# Designing a minibinder for a Bacillus DUF2187 domain-containing protein

Target sequence: MKYSMFKIISYARDLQIGEPIFIDDDKGGKHGIVREIVSVKWADCDRVEIRGIATLITKEEYKKELEKMYNEKN

Starting binder: NVTESVEFDEEEILKKYPSEINKILEKVYKERDKSNRIVVPLKDKKDLSKKARQQIAFVLIRQLSDFAKKKKITINFELSDDDTLILQ

Predicted starting complex, target first:
Amino acid sequence: MKYSMFKIISYARDLQIGEPIFIDDDKGGKHGIVREIVSVKWADCDRVEIRGIATLITKEEYKKELEKMYNEKN
Amino acid sequence: NVTESVEFDEEEILKKYPSEINKILEKVYKERDKSNRIVVPLKDKKDLSKKARQQIAFVLIRQLSDFAKKKKITINFELSDDDTLILQ
């Protein structure tokens, strides 16, 4: 199974296990489901650095997971 | 904003470095009830490239996270820039 170790700097949001995540790069992006939160560190001011692992999924799977998450909040 | 992203295949890495990964896992399993903090200094593995040390660290985190979930315990990880993996 393929994974991505990612590092993200975020302003106001804690990332949660099971959450769909888009891992952007200059050549397009990768789609994942957060599997582990490895570390959370203070970056600066109001930003945190989050290091984690995501399971890589297809774009279609990602869209389904986003729709599922939206429906659960309703 | 993603500042770093590295893909890895857990099964491929387990096939490449089975002895090293299993040796470290056995050490962690033996020591975890005796210590609140376990340090794995992968930088001391002279025969391993930087990429290989990172790949091993990623798989260790995956394996130990699954172990922690099965045992219903919490393991906090830290992976330093010098390839030291810390478990607490």
């Amino acid at each position: 199974m393929k994974y991505s170790m990612f590092k993200i700097i975020s302003y106001a949001r804690d990332l949660q296990i099971g959450e769909p995540i888009f891992i952007d790069d200059d050549k397009g992006g990768k789609h994942g489901i957060v599997r582990e939160i490895v570390s959370v560190k203070w970056a600066d001011c109001d930003r945190v650095e989050i290091r984690g692992i995501a399971t890589l999924i297809t774009k279609e799977e990602y869209k389904k997971e986003l729709e599922k998450m939206y429906n659960e909040k309703n | 904003n993603v500042t770093e992203s590295v893909e890895f295949d857990e099964e491929e890495i387990l096939k490449k470095y089975p002895s090293e990964i299993n040796k470290i896992l056995e050490k962690v399993y033996k020591e975890r009830d005796k210590s609140n903090r376990i340090v794995v200094p992968l930088k001391d593995k002279k025969d391993l490239s930087k990429k290989a040390r990172q790949q091993i660290a990623f798989v260790l985190i995956r394996q130990l996270s699954d172990f922690a979930k099965k045992k219903k315990i919490t393991i906090n990880f830290e992976l330093s820039d010098d390839d030291t993996l810390i478990l607490q």

All structures and outcomes here are computed predictions, not laboratory measurements.

## The binder's first and third strands

Problem: Binder E4 pairs its backbone with target K7 and forms salt bridges with target K7 and R51, while binder S5 hydrogen-bonds to target S4. What do E4Y and S5M do together?

Solution: Predicted binding is sharply reduced, and no reliable complex emerges. Lost charge pairing or added bulk could be responsible. The starting design stays.

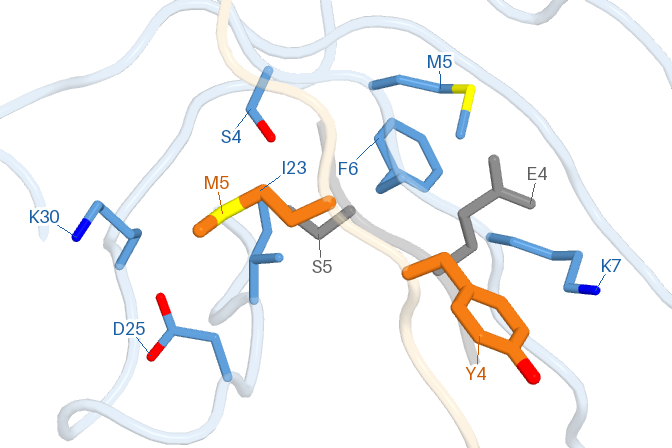
E4Y and S5M near target S4, F6 and K7, with old side chains gray, new ones orange and target residues blue. Dashes in these pictures mark polar contacts in a single prediction; only those that persist from model to model count as bonds in the text.

Problem: Binder L79, on the third strand, hydrogen-bonds through its backbone to target R51. Does L79A matter?

Solution: The edit is computed to be unfavorable and is dropped. A79 has no steady target contact. Alanine has the same backbone, so leucine's bulk may help hold it in position.

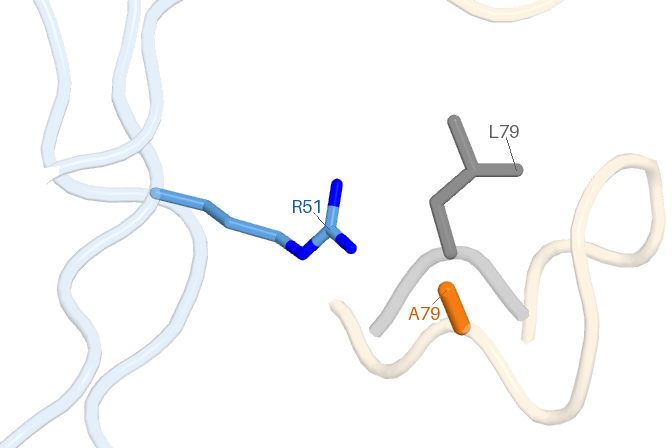
L79A beside target R51.

Problem: Binder N1 pairs its backbone with target I9. Binder E7 rests against target K30 and L56, forming a salt bridge with the lysine. How do N1I and E7Q fare?

Solution: The variant comes out far behind in the prediction and is discarded. The model cannot place it confidently. Glutamine cannot make the salt bridge, but either edit could be at fault.

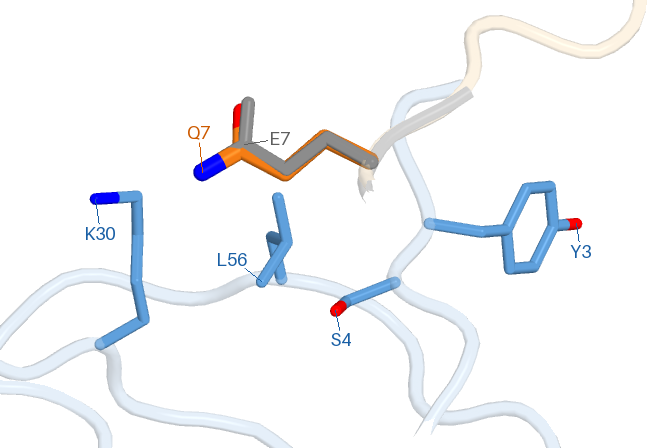
E7Q near target K30 and L56.

Problem: Binder V2 touches target I23, while binder T3 hydrogen-bonds to the backbone of target K7 and touches target I9. What follows from V2I with T3V?

Solution: Predicted binding is essentially unchanged, so the starting design remains. Both new residues reach target I8, and V3 keeps the backbone pairing. Extra nonpolar contact may offset the loss of threonine's side-chain hydrogen bond.

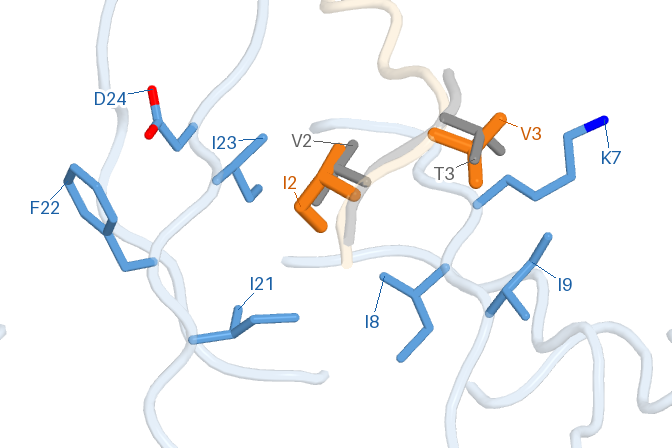
V2I and T3V near target K7, I8, I9 and I23.

## The third helix and the neighboring strand

Problem: Binder R62, on the third helix, hydrogen-bonds to target Y3, lies against target Y3 and I53, and pairs with target E36 close to the like-charged R35. What happens when R62E joins E4Q, which neutralizes the binder's partner for target K7 and R51?

Solution: The pair is computed to be strongly unfavorable and is rejected. No dependable pose appears. Both edits remove salt-bridge partners, and E62 might repel target E36, but their effects cannot be separated.

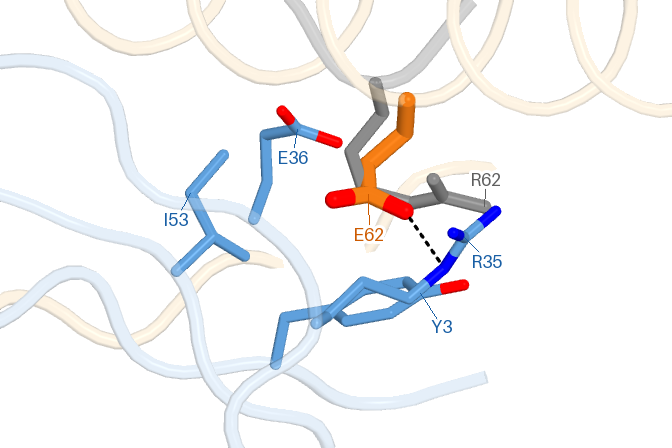
R62E near target Y3, R35, E36 and I53.

Problem: Binder S65 touches and hydrogen-bonds to target E36. What is the effect of S65F?

Solution: Predicted binding is improved, making this the best design so far. F65 lies against target E36 and also reaches V38. Covering that nonpolar side chain probably outweighs the lost hydrogen bond.

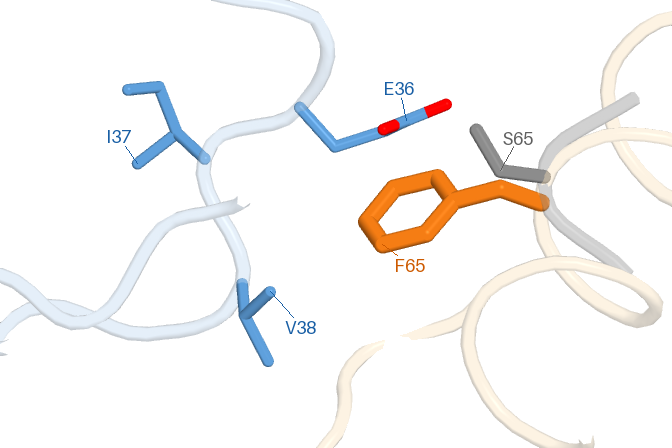
S65F beside target E36 and V38.

Problem: In this design, binder R62 still hydrogen-bonds to target Y3 and touches target Y3 and I53. How does R62Y compare?

Solution: It falls far behind in the prediction, so arginine stays. Y62 keeps those contacts and adds target R35, but binder D9, E10 and E11 lose their hold on target M1 and K2. The rigid ring may shift the binder enough to loosen that end of the interface.

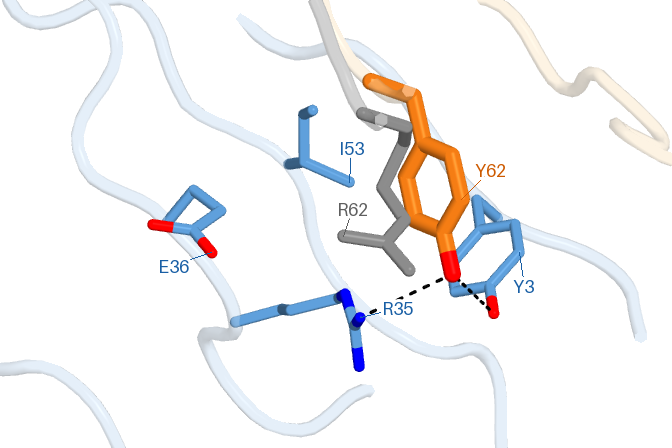
R62Y among target Y3, R35 and I53.

Problem: Binder T3 pairs with target K7 and touches target I9, while binder F58 rests on target M5. What do T3V and F58G do together?

Solution: The variant is computed to be favorable and becomes the best design so far. V3 adds packing against target K7, whereas G58 only grazes target M5 and I53. Binder V6 now meets target M5, and binder I61 regains target I53, so removing the ring may let its neighbors settle. Neither edit is tried alone, so the credit stays with the pair.

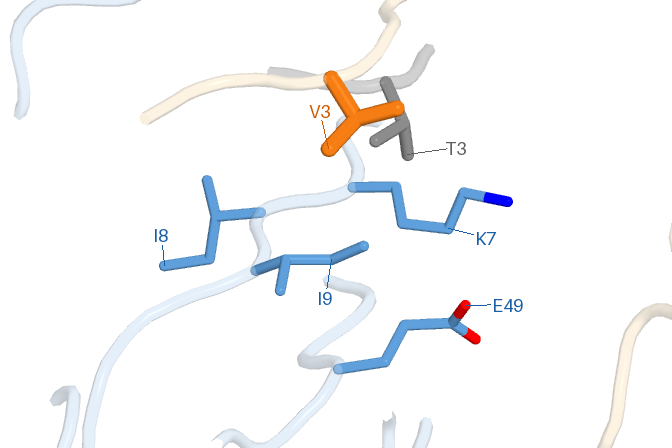
T3V near target K7, I8 and I9.

Problem: Binder I61 sits against target V38 and I53. What does I61Q change?

Solution: Predicted binding is greatly reduced, and isoleucine is kept. Q61 touches target V38 but no longer I53. A polar amide is probably a poor match for this hydrophobic patch.

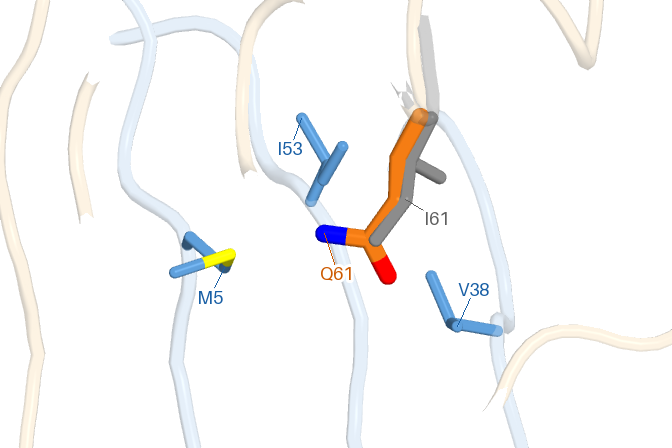
I61Q near target M5, V38 and I53.

Problem: Binder R62 contacts target Y3 and I53 and, in this design, forms a salt bridge with target E36 close to R35. Binder K69 has no steady partner. How do R62L and K69R fare?

Solution: They come out ahead in the prediction, giving a new best design so far. L62 keeps the packing on target Y3 and I53, R69 takes over the bridge to target E36, and binder D66 pairs with target R35. Dividing the nonpolar and charged roles between two residues may suit this surface, though neither edit is isolated.

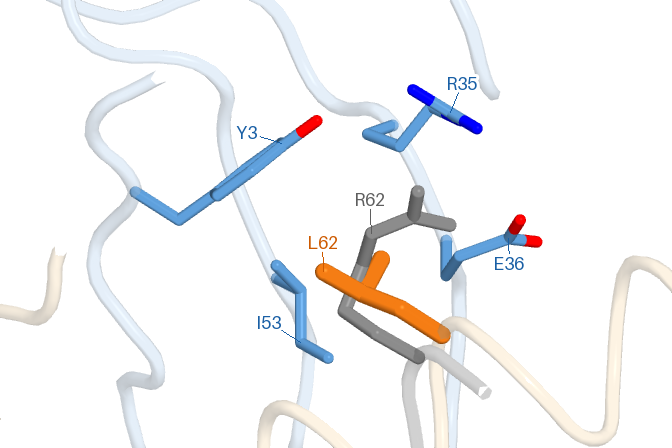
R62L near target Y3, R35, E36 and I53.

## The periphery of the interface

Problem: Binder S19, on the second helix, has no lasting contact with the target. Does S19D make a difference?

Solution: Predicted binding is about the same, and the edit is not kept. D19 also finds no partner, probably because it lies too far away.

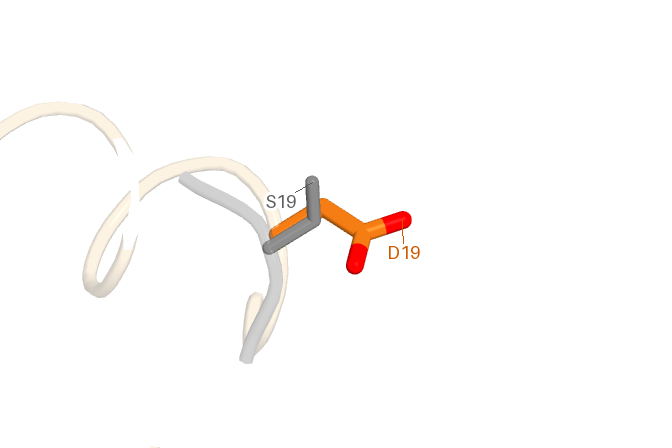
S19D, with no target residue close enough to draw.

Problem: Binder K71, on the third helix, likewise lacks a steady partner. What if K71E accompanies S19D?

Solution: The pair is computed to be roughly neutral, so the best design so far stands. Neither acid engages the target, which suggests that charge at these sites matters little.

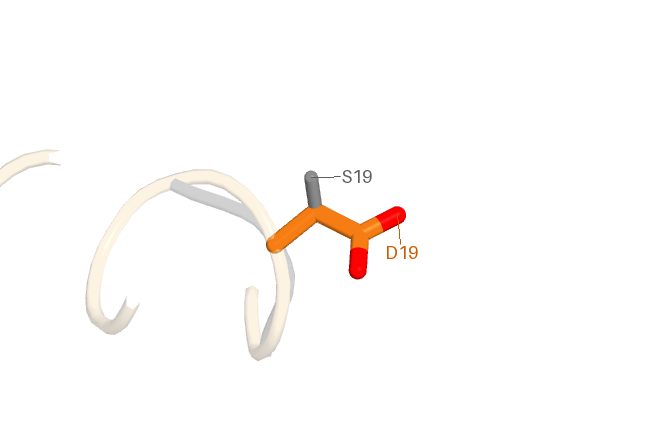
S19D in the paired variant, with no target residue within drawing range.

## The strands and their helical neighbor

Problem: Binder F8 pairs its backbone with target Y3 and leans on that tyrosine. What follows from F8K?

Solution: Predicted binding drops steeply, and phenylalanine stays. The model finds no trustworthy arrangement. A flexible, charged lysine probably cannot supply the ring packing that steadies this end of the strand.

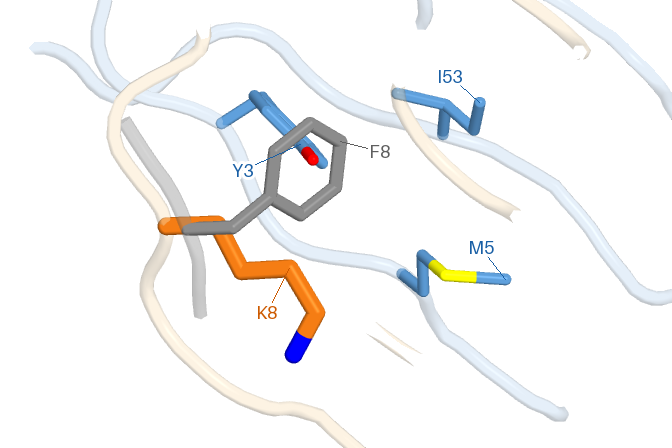
F8K near target Y3, M5 and I53.

Problem: Binder E78, on the third strand, only brushes target K41. What does the shorter acid of E78D do?

Solution: The variant comes out level in the prediction and is not carried forward. D78 does form a salt bridge with target K41, but such a pair may be worth little if water competes for both charges.

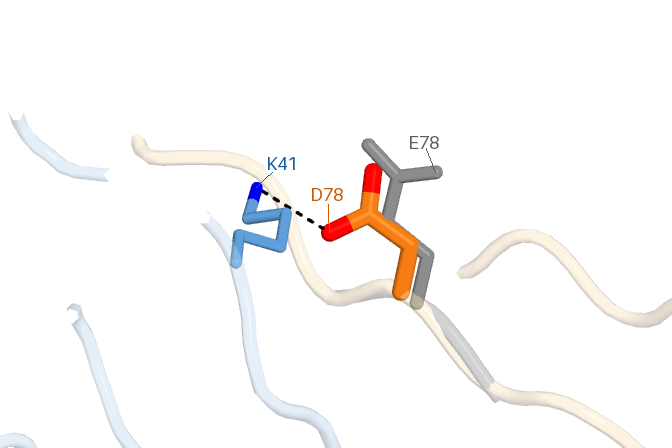
E78D beside target K41.

Problem: Binder V6 pairs its backbone with target M5 and packs against it. How does V6P fare?

Solution: It is computed to be unfavorable, so valine remains. P6 keeps packing and backbone contact with target M5, but binder N1 and V2 let go of target I9, I8 and I23. Proline has no backbone NH and limits the chain's shape, so it may bend the strand away.

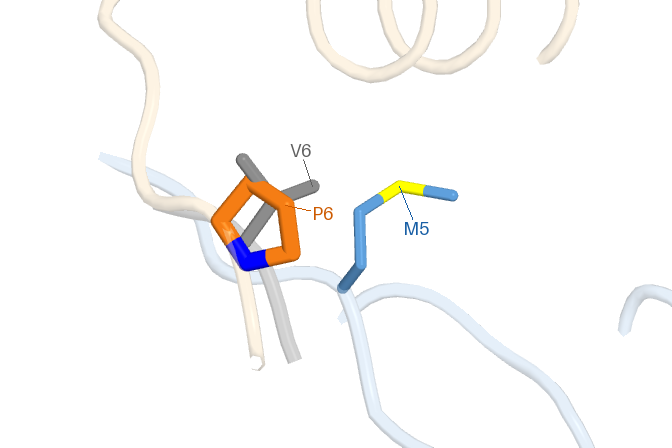
V6P beside target M5.

Problem: Binder E7 touches target K30 and L56 near the like-charged D25, while binder F65 covers target E36 and V38. What do E7P and F65L do?

Solution: Predicted binding is reduced, and both edits are dropped. P7 loses target L56, and L65 loses target V38. Strand distortion, the leucine's shorter reach, or both could explain the result.

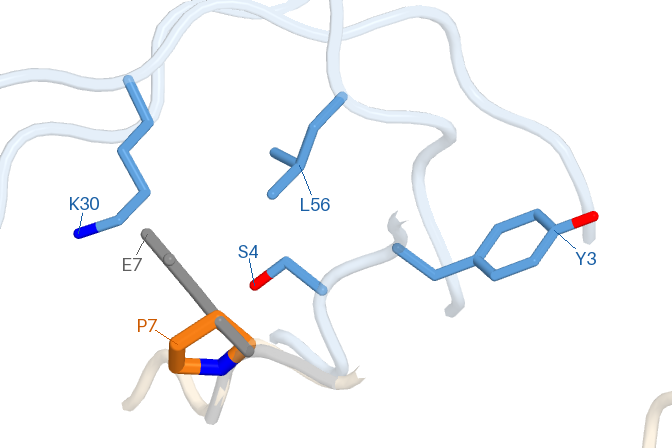
E7P near target K30 and L56.

## What the target wants

The best design overall carries T3V, F58G, R62L, S65F and K69R, and comes out far ahead of the start in the prediction, with a confidently modelled interface.

Final binder: NVVESVEFDEEEILKKYPSEINKILEKVYKERDKSNRIVVPLKDKKDLSKKARQQIAGVLILQLFDFARKKKITINFELSDDDTLILQ

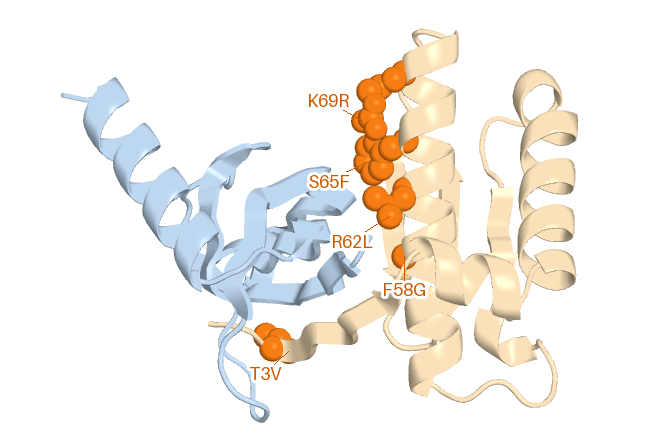
The final complex, with the target pale blue, the binder pale orange and side chains that differ from the start as orange spheres.

The predictions favor a binder strand that pairs along target M1 to I9, with valine at binder position 6 against target M5 and an aromatic ring at position 8 against target Y3. Beside it, they favor a nonpolar helix face, with binder I61, L62 and F65 covering target Y3, V38 and I53. Binder position 79 does better with leucine than alanine, while position 58 can do without its ring, at least alongside V3.

Charges complete the modelled interface: binder E4, D66, R69 and D81 pair with target R51, R35, E36 and K7, respectively, although their individual worth is untested. Added acids at binder positions 19 and 71, or a shorter one at 78, bring no predicted gain. The predictions argue against proline in the pairing strand, lysine at binder position 8, glutamine at 61 and tyrosine at 62, and suggest caution in removing the acids at 4 and 7.